Biochemist: Our target is the surface-adhesin protein E-like domain-containing protein from Polynucleobacter, and the sequence we have may be just one domain of it. The binder is a 65-residue minibinder.
Target sequence: MNKILAGLLILIYQVLGIQNAHAYLQAVPGYVGDGSLYLETYSIVRNGSSASLMYVENFNQPQAYGSKTYLSKATEVRLDCSGKRIFALAEAFYSQADLQGSLLGRFPLRDEFGSTPAPGSWNDNLLNLGCGFSL
Starting binder: MRMRAKDIIDALRAKLQRLADSGLDPKDPQTMQNARFIVRMEYGDRVTVQEVNAGMEAVRREVNA

Predicted starting complex, target first:
Amino acid sequence: MNKILAGLLILIYQVLGIQNAHAYLQAVPGYVGDGSLYLETYSIVRNGSSASLMYVENFNQPQAYGSKTYLSKATEVRLDCSGKRIFALAEAFYSQADLQGSLLGRFPLRDEFGSTPAPGSWNDNLLNLGCGFSL
Amino acid sequence: MRMRAKDIIDALRAKLQRLADSGLDPKDPQTMQNARFIVRMEYGDRVTVQEVNAGMEAVRREVNA
């Protein structure tokens, strides 16, 4: 039963992840900037003291990407929940909001050191949400 | 507490140098993208994407001068 339910949820995530962003997005408190930032709640994977997730940024104004522009960006991170560090895994740039339109590029990131968010910042809130800690 | 533009540039320089020390090419746009991400993640609500992008453009000019 748990495997069938888990399998169904994974399948729903894969099918819905492109089309149904509103149902599975959570605003992250404290975000600042010209746009918005949402955690993709189905992207959270926890394994012991480690986690990973994807968040989406939408921009109110086009952002430069060489000779093209993007209006949204997906970011994948790994979380060290016990050490409270965030590591970059990848960024992907899209021509329209909510990861729509053309994928302009996806870039794996190499971040061996990680970053410790300031307490109470949006990235601290993001880490706490991904790790299942109270905000 | 927002960072000043000079402080953002200093942070980007430091992260780019750290990445260079680890073997990445500091003139590679992907390495610069990595440095921008690290600064954004470290400084959170003290910087915006737009401020970090502007700061990285200044650093890019220094590196390529």
What does the site look like?

Structural biologist: It is a strand surface with loops at its edges. Phe59, Thr75, Val77, Ile86, Phe87, Ala88, Phe93 and Phe107 give it a greasy, aromatic character, while Glu57, Lys73 and Glu91 add charge. Asp34, Arg110, Asp111, Ser121 and Trp122 lie around it. The binder's second helix covers the middle, with Phe37, Arg40 and Met41 facing the target. Bear in mind that every structure and every verdict on binding here is computed; nothing has been measured.

Biochemist: Start with Leu24 to Asp, in the loop after the first helix. A colleague thinks this mutation makes the binder bind more poorly. Is that right?

Structural biologist: No, predicted binding is comparable, so the starting binder stays the working design. Leu24 rests against the target's Arg110, and Asp24 forms a salt bridge with it instead. Elsewhere, Asn34 loses its hydrogen bond to the backbone of Arg110, and Gln33 and Ile38 each lose a contact. The new charge pair is probably offset by those losses.

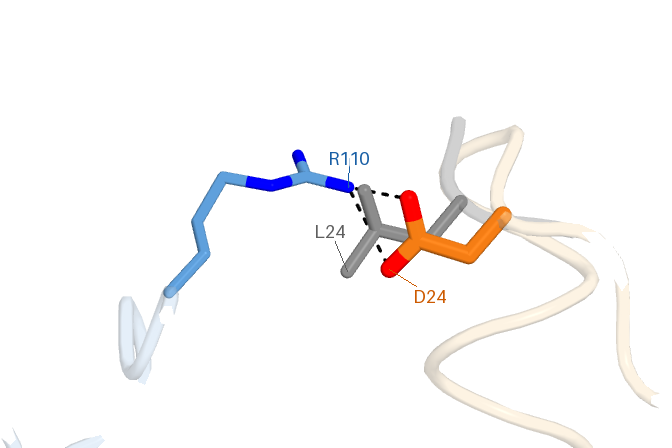
Close-up of Leu24 to Asp beside the target's Arg110, with the old side chain gray, the new one orange and the target residue blue. In every panel, a dashed line is a polar contact in that particular model; some don't hold up in repeat predictions, and the text doesn't count them.

Biochemist: I need a design at least as good as the working one. Does Val49 to Ala, in the third helix, clear that bar?

Structural biologist: Yes, and it is predicted to surpass it, so Ala49 is carried forward. Both side chains touch the target's Phe59. With alanine, the binder's Asn53 also gains a hydrogen bond to the target's Gln63, while Gln33 and Arg40 each lose a packing contact. The smaller side chain may let the helix settle better here.

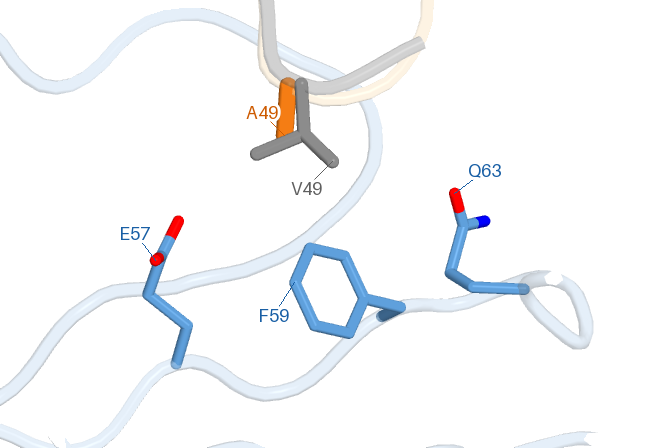
Close-up of Val49 to Ala with the target's Glu57, Phe59 and Gln63.

Biochemist: Tighter or looser binding after Ile38 to Leu, in the second helix?

Structural biologist: Neither, really, by prediction; Ile38 stays. Isoleucine only grazes the target's Asp111 and Ser115, and leucine rests more firmly on Asp111. The two side chains are equally greasy and the same size, which may be why little changes.

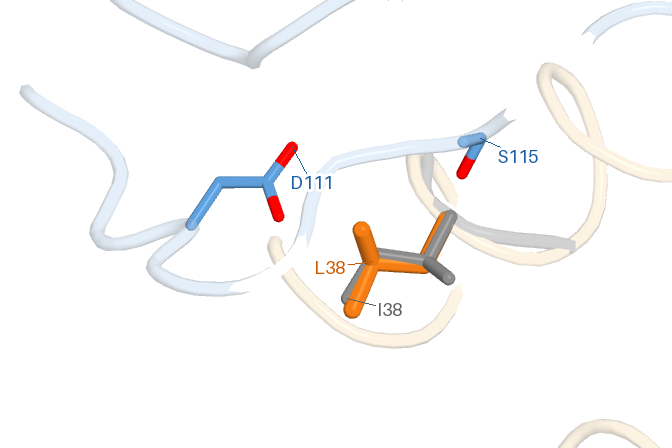
Close-up of Ile38 to Leu with the target's Asp111 and Ser115.

Biochemist: Next, a pair: Leu19 to Met in the first helix and Asn53 to Phe in the third. Is my colleague right that this design binds more poorly?

Structural biologist: Yes, far more poorly by prediction, and neither mutation is kept. Met19 gains packing on the target's Phe113, but Phe53 finds no lasting partner and the hydrogen bond from Asn53 to Gln63 is gone. Ala49 also loses Phe59. Phenylalanine's side chain cannot hydrogen-bond as asparagine's does, which may contribute, though the pair doesn't show which mutation does the harm.

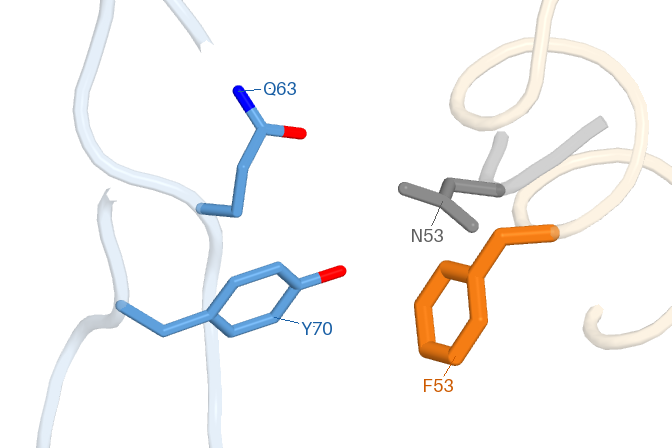
Close-up of Asn53 to Phe with the target's Gln63 and Tyr70.

Biochemist: Does Arg40 to Phe, in the second helix, at least match the working design?

Structural biologist: No, it is predicted to fall short, so Arg40 stays. Arginine makes a salt bridge with the target's Glu57, despite having the like-charged Lys73 nearby. Phe40 packs on Trp122 instead. The likely cost is that Glu57 loses its charged partner.

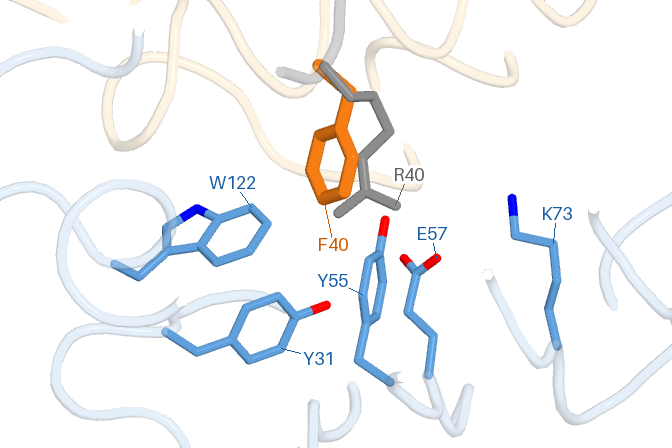
Close-up of Arg40 to Phe with the target's Tyr31, Tyr55, Glu57, Lys73 and Trp122.

Biochemist: Gln50 to Arg, in the third helix: tighter or looser?

Structural biologist: Looser, by prediction, and Gln50 remains. The glutamine side chain hydrogen-bonds to the backbone of the target's Asp34. Arg50 settles on nothing in particular, so the loss of that bond is the probable reason. Leu19 gains packing on Phe113, evidently not enough to compensate.

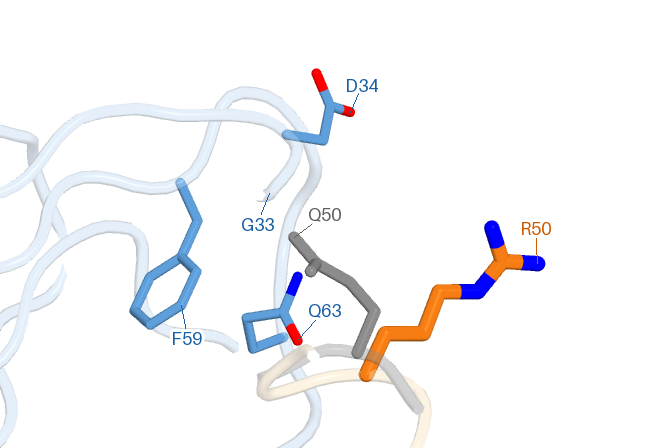
Close-up of Gln50 to Arg with the target's Gly33, Asp34, Phe59 and Gln63.

Biochemist: Now Leu24 to Arg together with Gln50 to Asn. Would you agree with my colleague that this design binds more poorly?

Structural biologist: Yes, your colleague's view matches the prediction, and the working design is unchanged. Arg24 hydrogen-bonds to the backbone of the target's Arg110. Asn50 bonds to Gln63 but gives up the backbone of Asp34. Asparagine is shorter than glutamine, which may explain that switch, but the two mutations can't be judged separately.

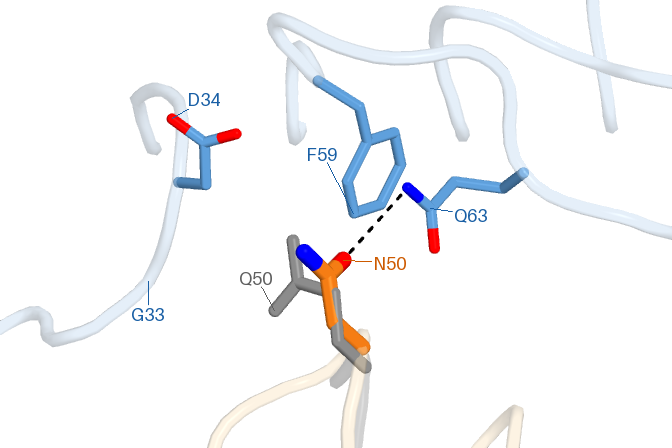
Close-up of Gln50 to Asn with the target's Gly33, Asp34, Phe59 and Gln63.

Biochemist: Do Arg40 to Leu and Met41 to Lys, neighbours in the second helix, clear the bar together?

Structural biologist: No, they are predicted to fall far short, and both are dropped. The binder shifts to a different pose. Leu40 has no steady partner on the target, and Lys41 ends up against Phe107. In the working design, Met41 sits among Ile86, Ser115, Trp122 and Asn123. Losing the Glu57 salt bridge while putting a charge in a largely greasy spot may be what unseats the binder, though the shares are unknown.

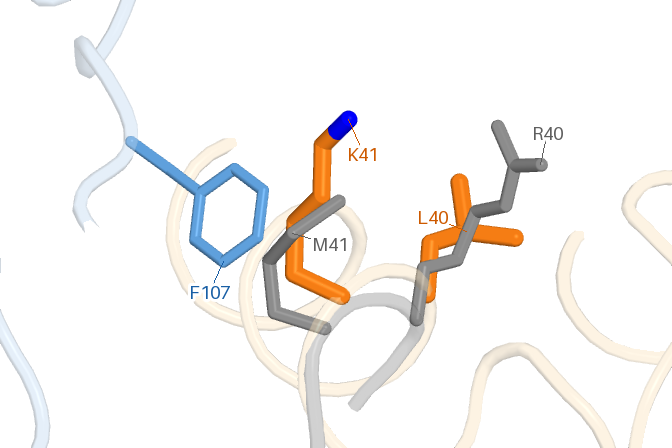
Close-up of Arg40 to Leu and Met41 to Lys, with the old binder laid onto the new pose and the target's Phe107 shown.

Biochemist: Glu42 to Asp, at the end of the second helix, plus Asp45 to Asn in the following loop. Tighter or looser?

Structural biologist: Tighter, by prediction, and both mutations join the working design. Asp42 hydrogen-bonds to the target's Ser115, which Glu42 only grazed. Asn45 keeps its contact with Ser121, gives up Val32, and hydrogen-bonds to the backbone of Gly30 and Trp122. The added hydrogen bonds plausibly help, but this pair doesn't say which mutation matters more.

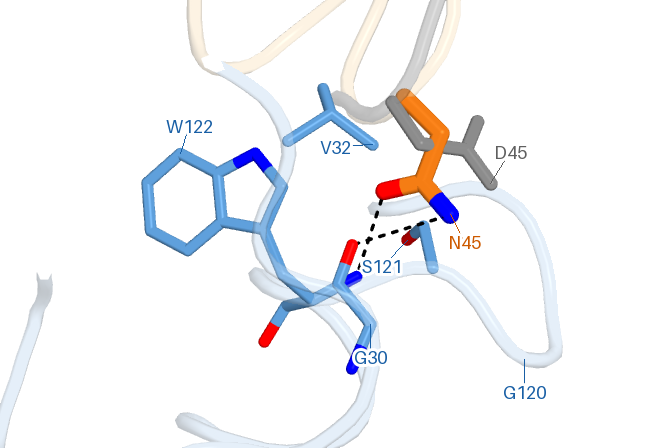
Close-up of Asp45 to Asn with the target's Gly30, Val32, Gly120, Ser121 and Trp122.

Biochemist: My colleague expects Arg40 to Met with Met41 to Trp to bind more poorly. True?

Structural biologist: True, and by a wide margin in the predictions, so Arg40 and Met41 stay. The binder can't be placed on the target with any confidence, so there are no new contacts worth interpreting. Tryptophan's bulk may be too much where Met41 fits, and methionine can't pair with Glu57, but either could be to blame.

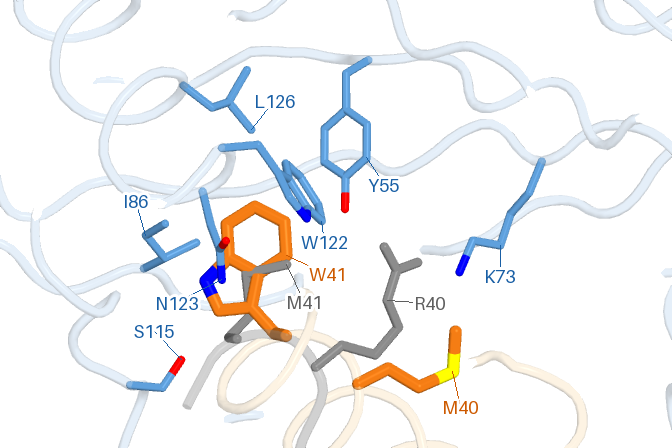
Close-up of Arg40 to Met and Met41 to Trp with the target's Tyr55, Lys73, Ile86, Ser115, Trp122, Asn123 and Leu126.

Biochemist: Gln50 to Arg again, now with Ala49, Asp42 and Asn45 in place. Does it hold its own this time?

Structural biologist: No, it is predicted to fall far short, and Gln50 stays. This time Arg50 does form a salt bridge with the target's Asp34, replacing glutamine's hydrogen bond to that residue's backbone. Phe37 loses its contact with Phe87. The new charge pair evidently doesn't compensate, and the contacts don't explain so large a drop.

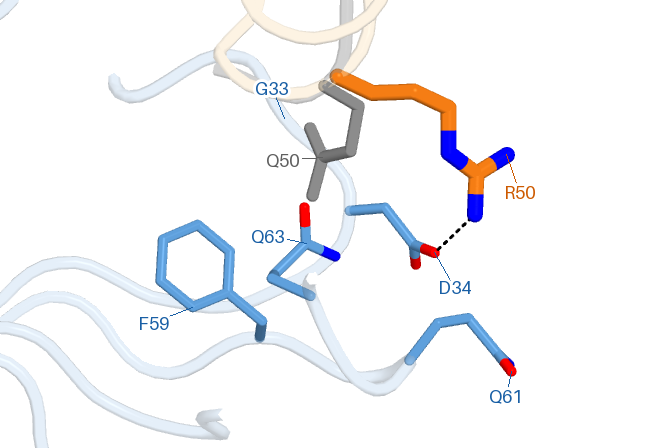
Close-up of Gln50 to Arg in the updated design, with the target's Gly33, Asp34, Phe59, Gln61 and Gln63.

Biochemist: Tighter or looser after Leu19 to Gly in the first helix and Thr48 to Glu in the loop before the third?

Structural biologist: Much looser, by prediction; neither is kept. Glu48 still touches the target's Val32 and Gly33, as Thr48 does. Gly19 touches nothing, where Leu19 only brushed Arg110, and Leu24 loses its own contact with Arg110. Glycine tends to loosen helices, which is one possible cause, but the pair leaves the blame unassigned.

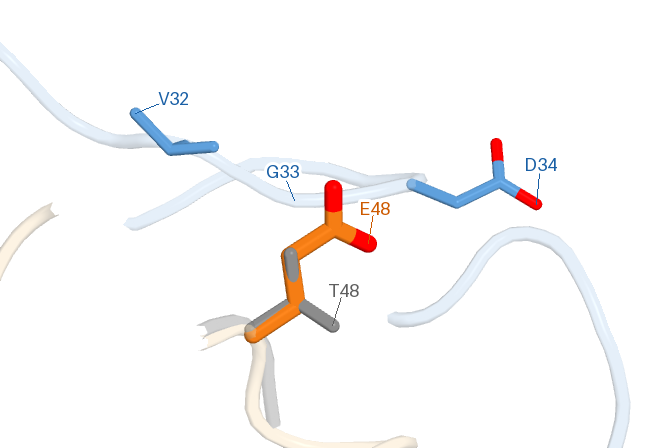
Close-up of Thr48 to Glu with the target's Val32, Gly33 and Asp34.

Biochemist: Asn34 to Gln in the second helix with Ala49 to Lys in the third. Poorer binding, as my colleague believes?

Structural biologist: Yes, far poorer in the prediction, and the working design stands. The model gives no trustworthy placement for this binder. Before the change, Asn34 packs on the target's Leu109 and Arg110 and hydrogen-bonds to Arg110's backbone, while Ala49 lies on Phe59. A long, charged lysine may suit Ala49's place badly, but the two mutations aren't separated.

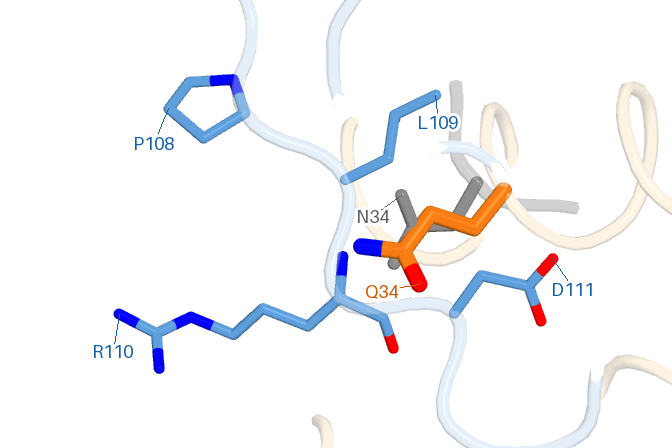
Close-up of Asn34 to Gln with the target's Pro108, Leu109, Arg110 and Asp111.

Biochemist: Ile38 to Leu once more, in the updated background. Does it match the working design?

Structural biologist: No, here it is predicted to fall short, so Ile38 stays. Leucine again packs on the target's Asp111, which isoleucine only grazes. Nothing in the contacts accounts for the decline; the earlier background simply tolerated the swap better.

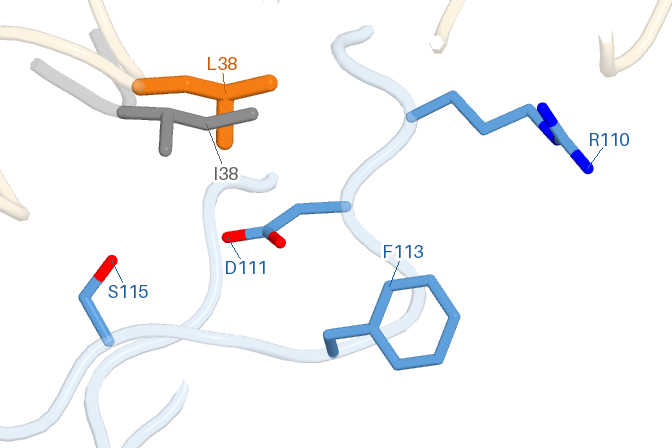
Close-up of Ile38 to Leu in the updated design, with the target's Arg110, Asp111, Phe113 and Ser115.

Biochemist: Asn34 to Leu, on its own. Tighter or looser?

Structural biologist: Tighter, by prediction, and Leu34 is carried forward. That comes despite losing Asn34's packing on the target's Leu109 and Arg110 and its hydrogen bond to Arg110's backbone. Leu34 packs on Asp111, Ser22 gains Phe113 and Met41 gains Asn123. A greasy side chain may simply be cheaper to bury than asparagine, though the contacts alone don't settle it.

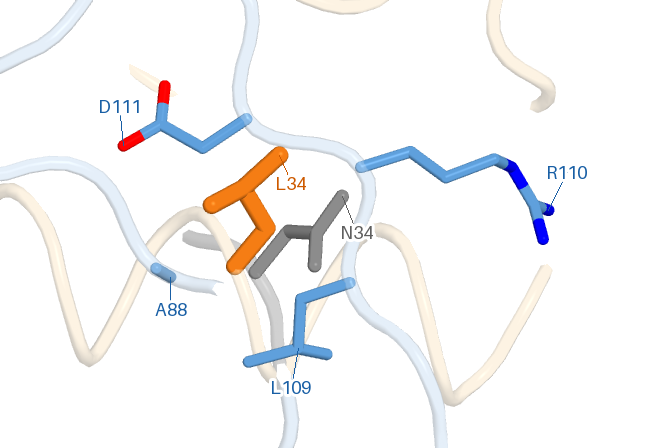
Close-up of Asn34 to Leu with the target's Ala88, Leu109, Arg110 and Asp111.

Biochemist: And Asn45 to Val, in the loop? My colleague predicts poorer binding.

Structural biologist: The prediction agrees, and Asn45 stays. Val45 still packs on the target's Ser121, but the hydrogen bonds to the backbone of Gly30 and Trp122 disappear. Valine's side chain can't make them, which is the likely reason.

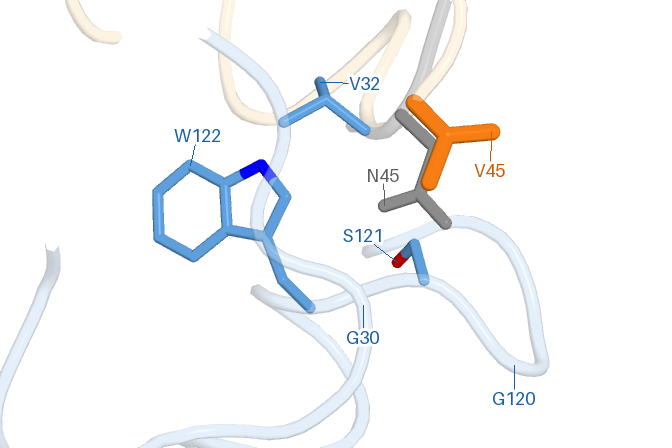
Close-up of Asn45 to Val with the target's Gly30, Val32, Gly120, Ser121 and Trp122.

Biochemist: Would Phe37 to Ile in the second helix, with Ala49 to Ile in the third, be at least as good?

Structural biologist: No, it is predicted to be far worse, and both are rejected. Phe37 reaches the target's Thr75, Val77, Phe87 and Ala88. Ile37 keeps only Ala88 of those, adding Glu91 and Leu109. Ile49 still packs on Phe59. Isoleucine is smaller than phenylalanine and probably fills the site less well, but the extra bulk at position 49 could also hurt.

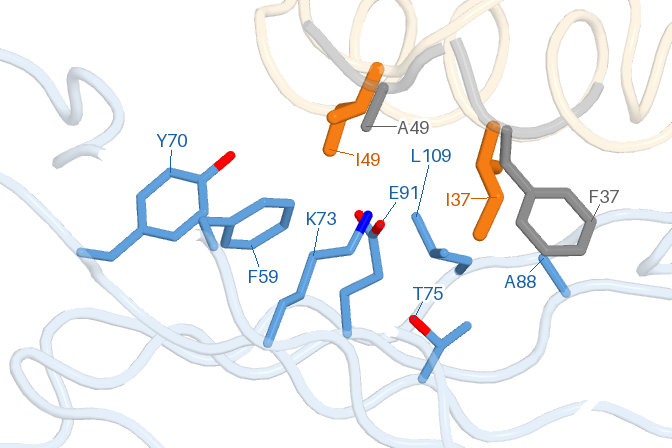
Close-up of Phe37 to Ile and Ala49 to Ile with the target's Phe59, Tyr70, Lys73, Thr75, Ala88, Glu91 and Leu109.

Biochemist: Tighter or looser after Arg40 to Ile?

Structural biologist: Looser, by prediction, so Arg40 is retained. Ile40 packs on the target's Trp122 but can't pair with Glu57. The binder's Arg36 picks up a salt bridge with Glu91, and Ala49 loses Phe59. As with phenylalanine here, the missing charge at position 40 is the likely problem.

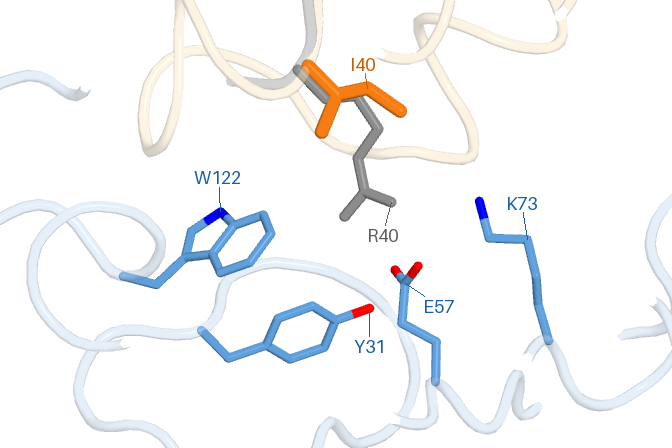
Close-up of Arg40 to Ile with the target's Tyr31, Glu57, Lys73 and Trp122.

Biochemist: Asp7 to Glu in the first helix and Gln33 to Ser in the second. Is my colleague right to expect poorer binding?

Structural biologist: No, this design is predicted to bind more strongly, and both mutations are adopted. Residue 7 touches nothing on the target before or after. Gln33 hydrogen-bonds to Tyr65 and Glu91 and packs on Tyr65, Phe93 and Phe107; Ser33 only skims its surroundings. Arg40 gains packing on Trp122. The contacts don't explain the gain, and neither mutation can claim it.

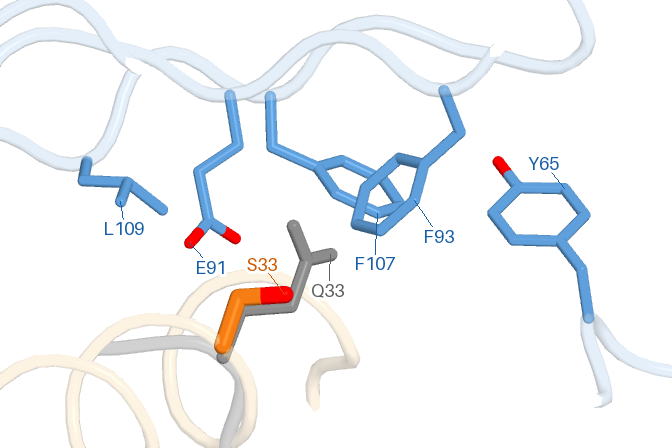
Close-up of Gln33 to Ser with the target's Tyr65, Glu91, Phe93, Phe107 and Leu109.

Biochemist: Where does that leave the binder?

Structural biologist: That design is the best overall, predicted to be far better than the starting one. It carries Asp7 to Glu, Gln33 to Ser, Asn34 to Leu, Glu42 to Asp, Asp45 to Asn and Val49 to Ala.
Final binder: MRMRAKEIIDALRAKLQRLADSGLDPKDPQTMSLARFIVRMDYGNRVTAQEVNAGMEAVRREVNA

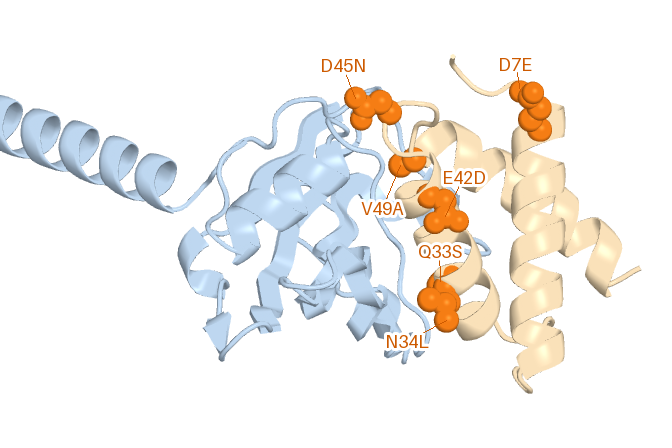
The whole final complex, with the target pale blue, the binder pale orange and the side chains that differ from the start shown as orange spheres.

Biochemist: So what does this target want from a binder?

Structural biologist: The predictions favor a large aromatic at position 37, against the target's Thr75, Val77, Ile86, Phe87 and Ala88, and methionine at 41, near Ile86 and Trp122. Both lessons come from paired mutations, so hold them loosely. Position 40 is firmer: it wants arginine for Glu57, since phenylalanine and isoleucine each do worse alone.

Around that core, the need is for well-placed polar groups. Gln50 should keep its hydrogen bond to the backbone of Asp34; arginine there fails twice, even when it forms a salt bridge. Asn45 should keep its bonds to the backbone of Gly30 and Trp122, which valine loses. Asn53 bonds to Gln63 and Tyr70 in the final model and looks worth keeping, though its only replacement came alongside another mutation.

Position 49 favors a small side chain against Phe59: alanine beats valine, and the larger replacements fail, though only in pairs. Position 34 favors leucine over asparagine, and Ile38 is best left alone. Position 24 is more forgiving, at least of aspartate.

What to avoid is trading away Arg40's charge for grease, or Gln50's hydrogen bond for a new charge. Nor should contacts simply be counted: Leu34 gives up a hydrogen bond and the design still improves in the predictions. Whether any of these binders truly binds remains unknown.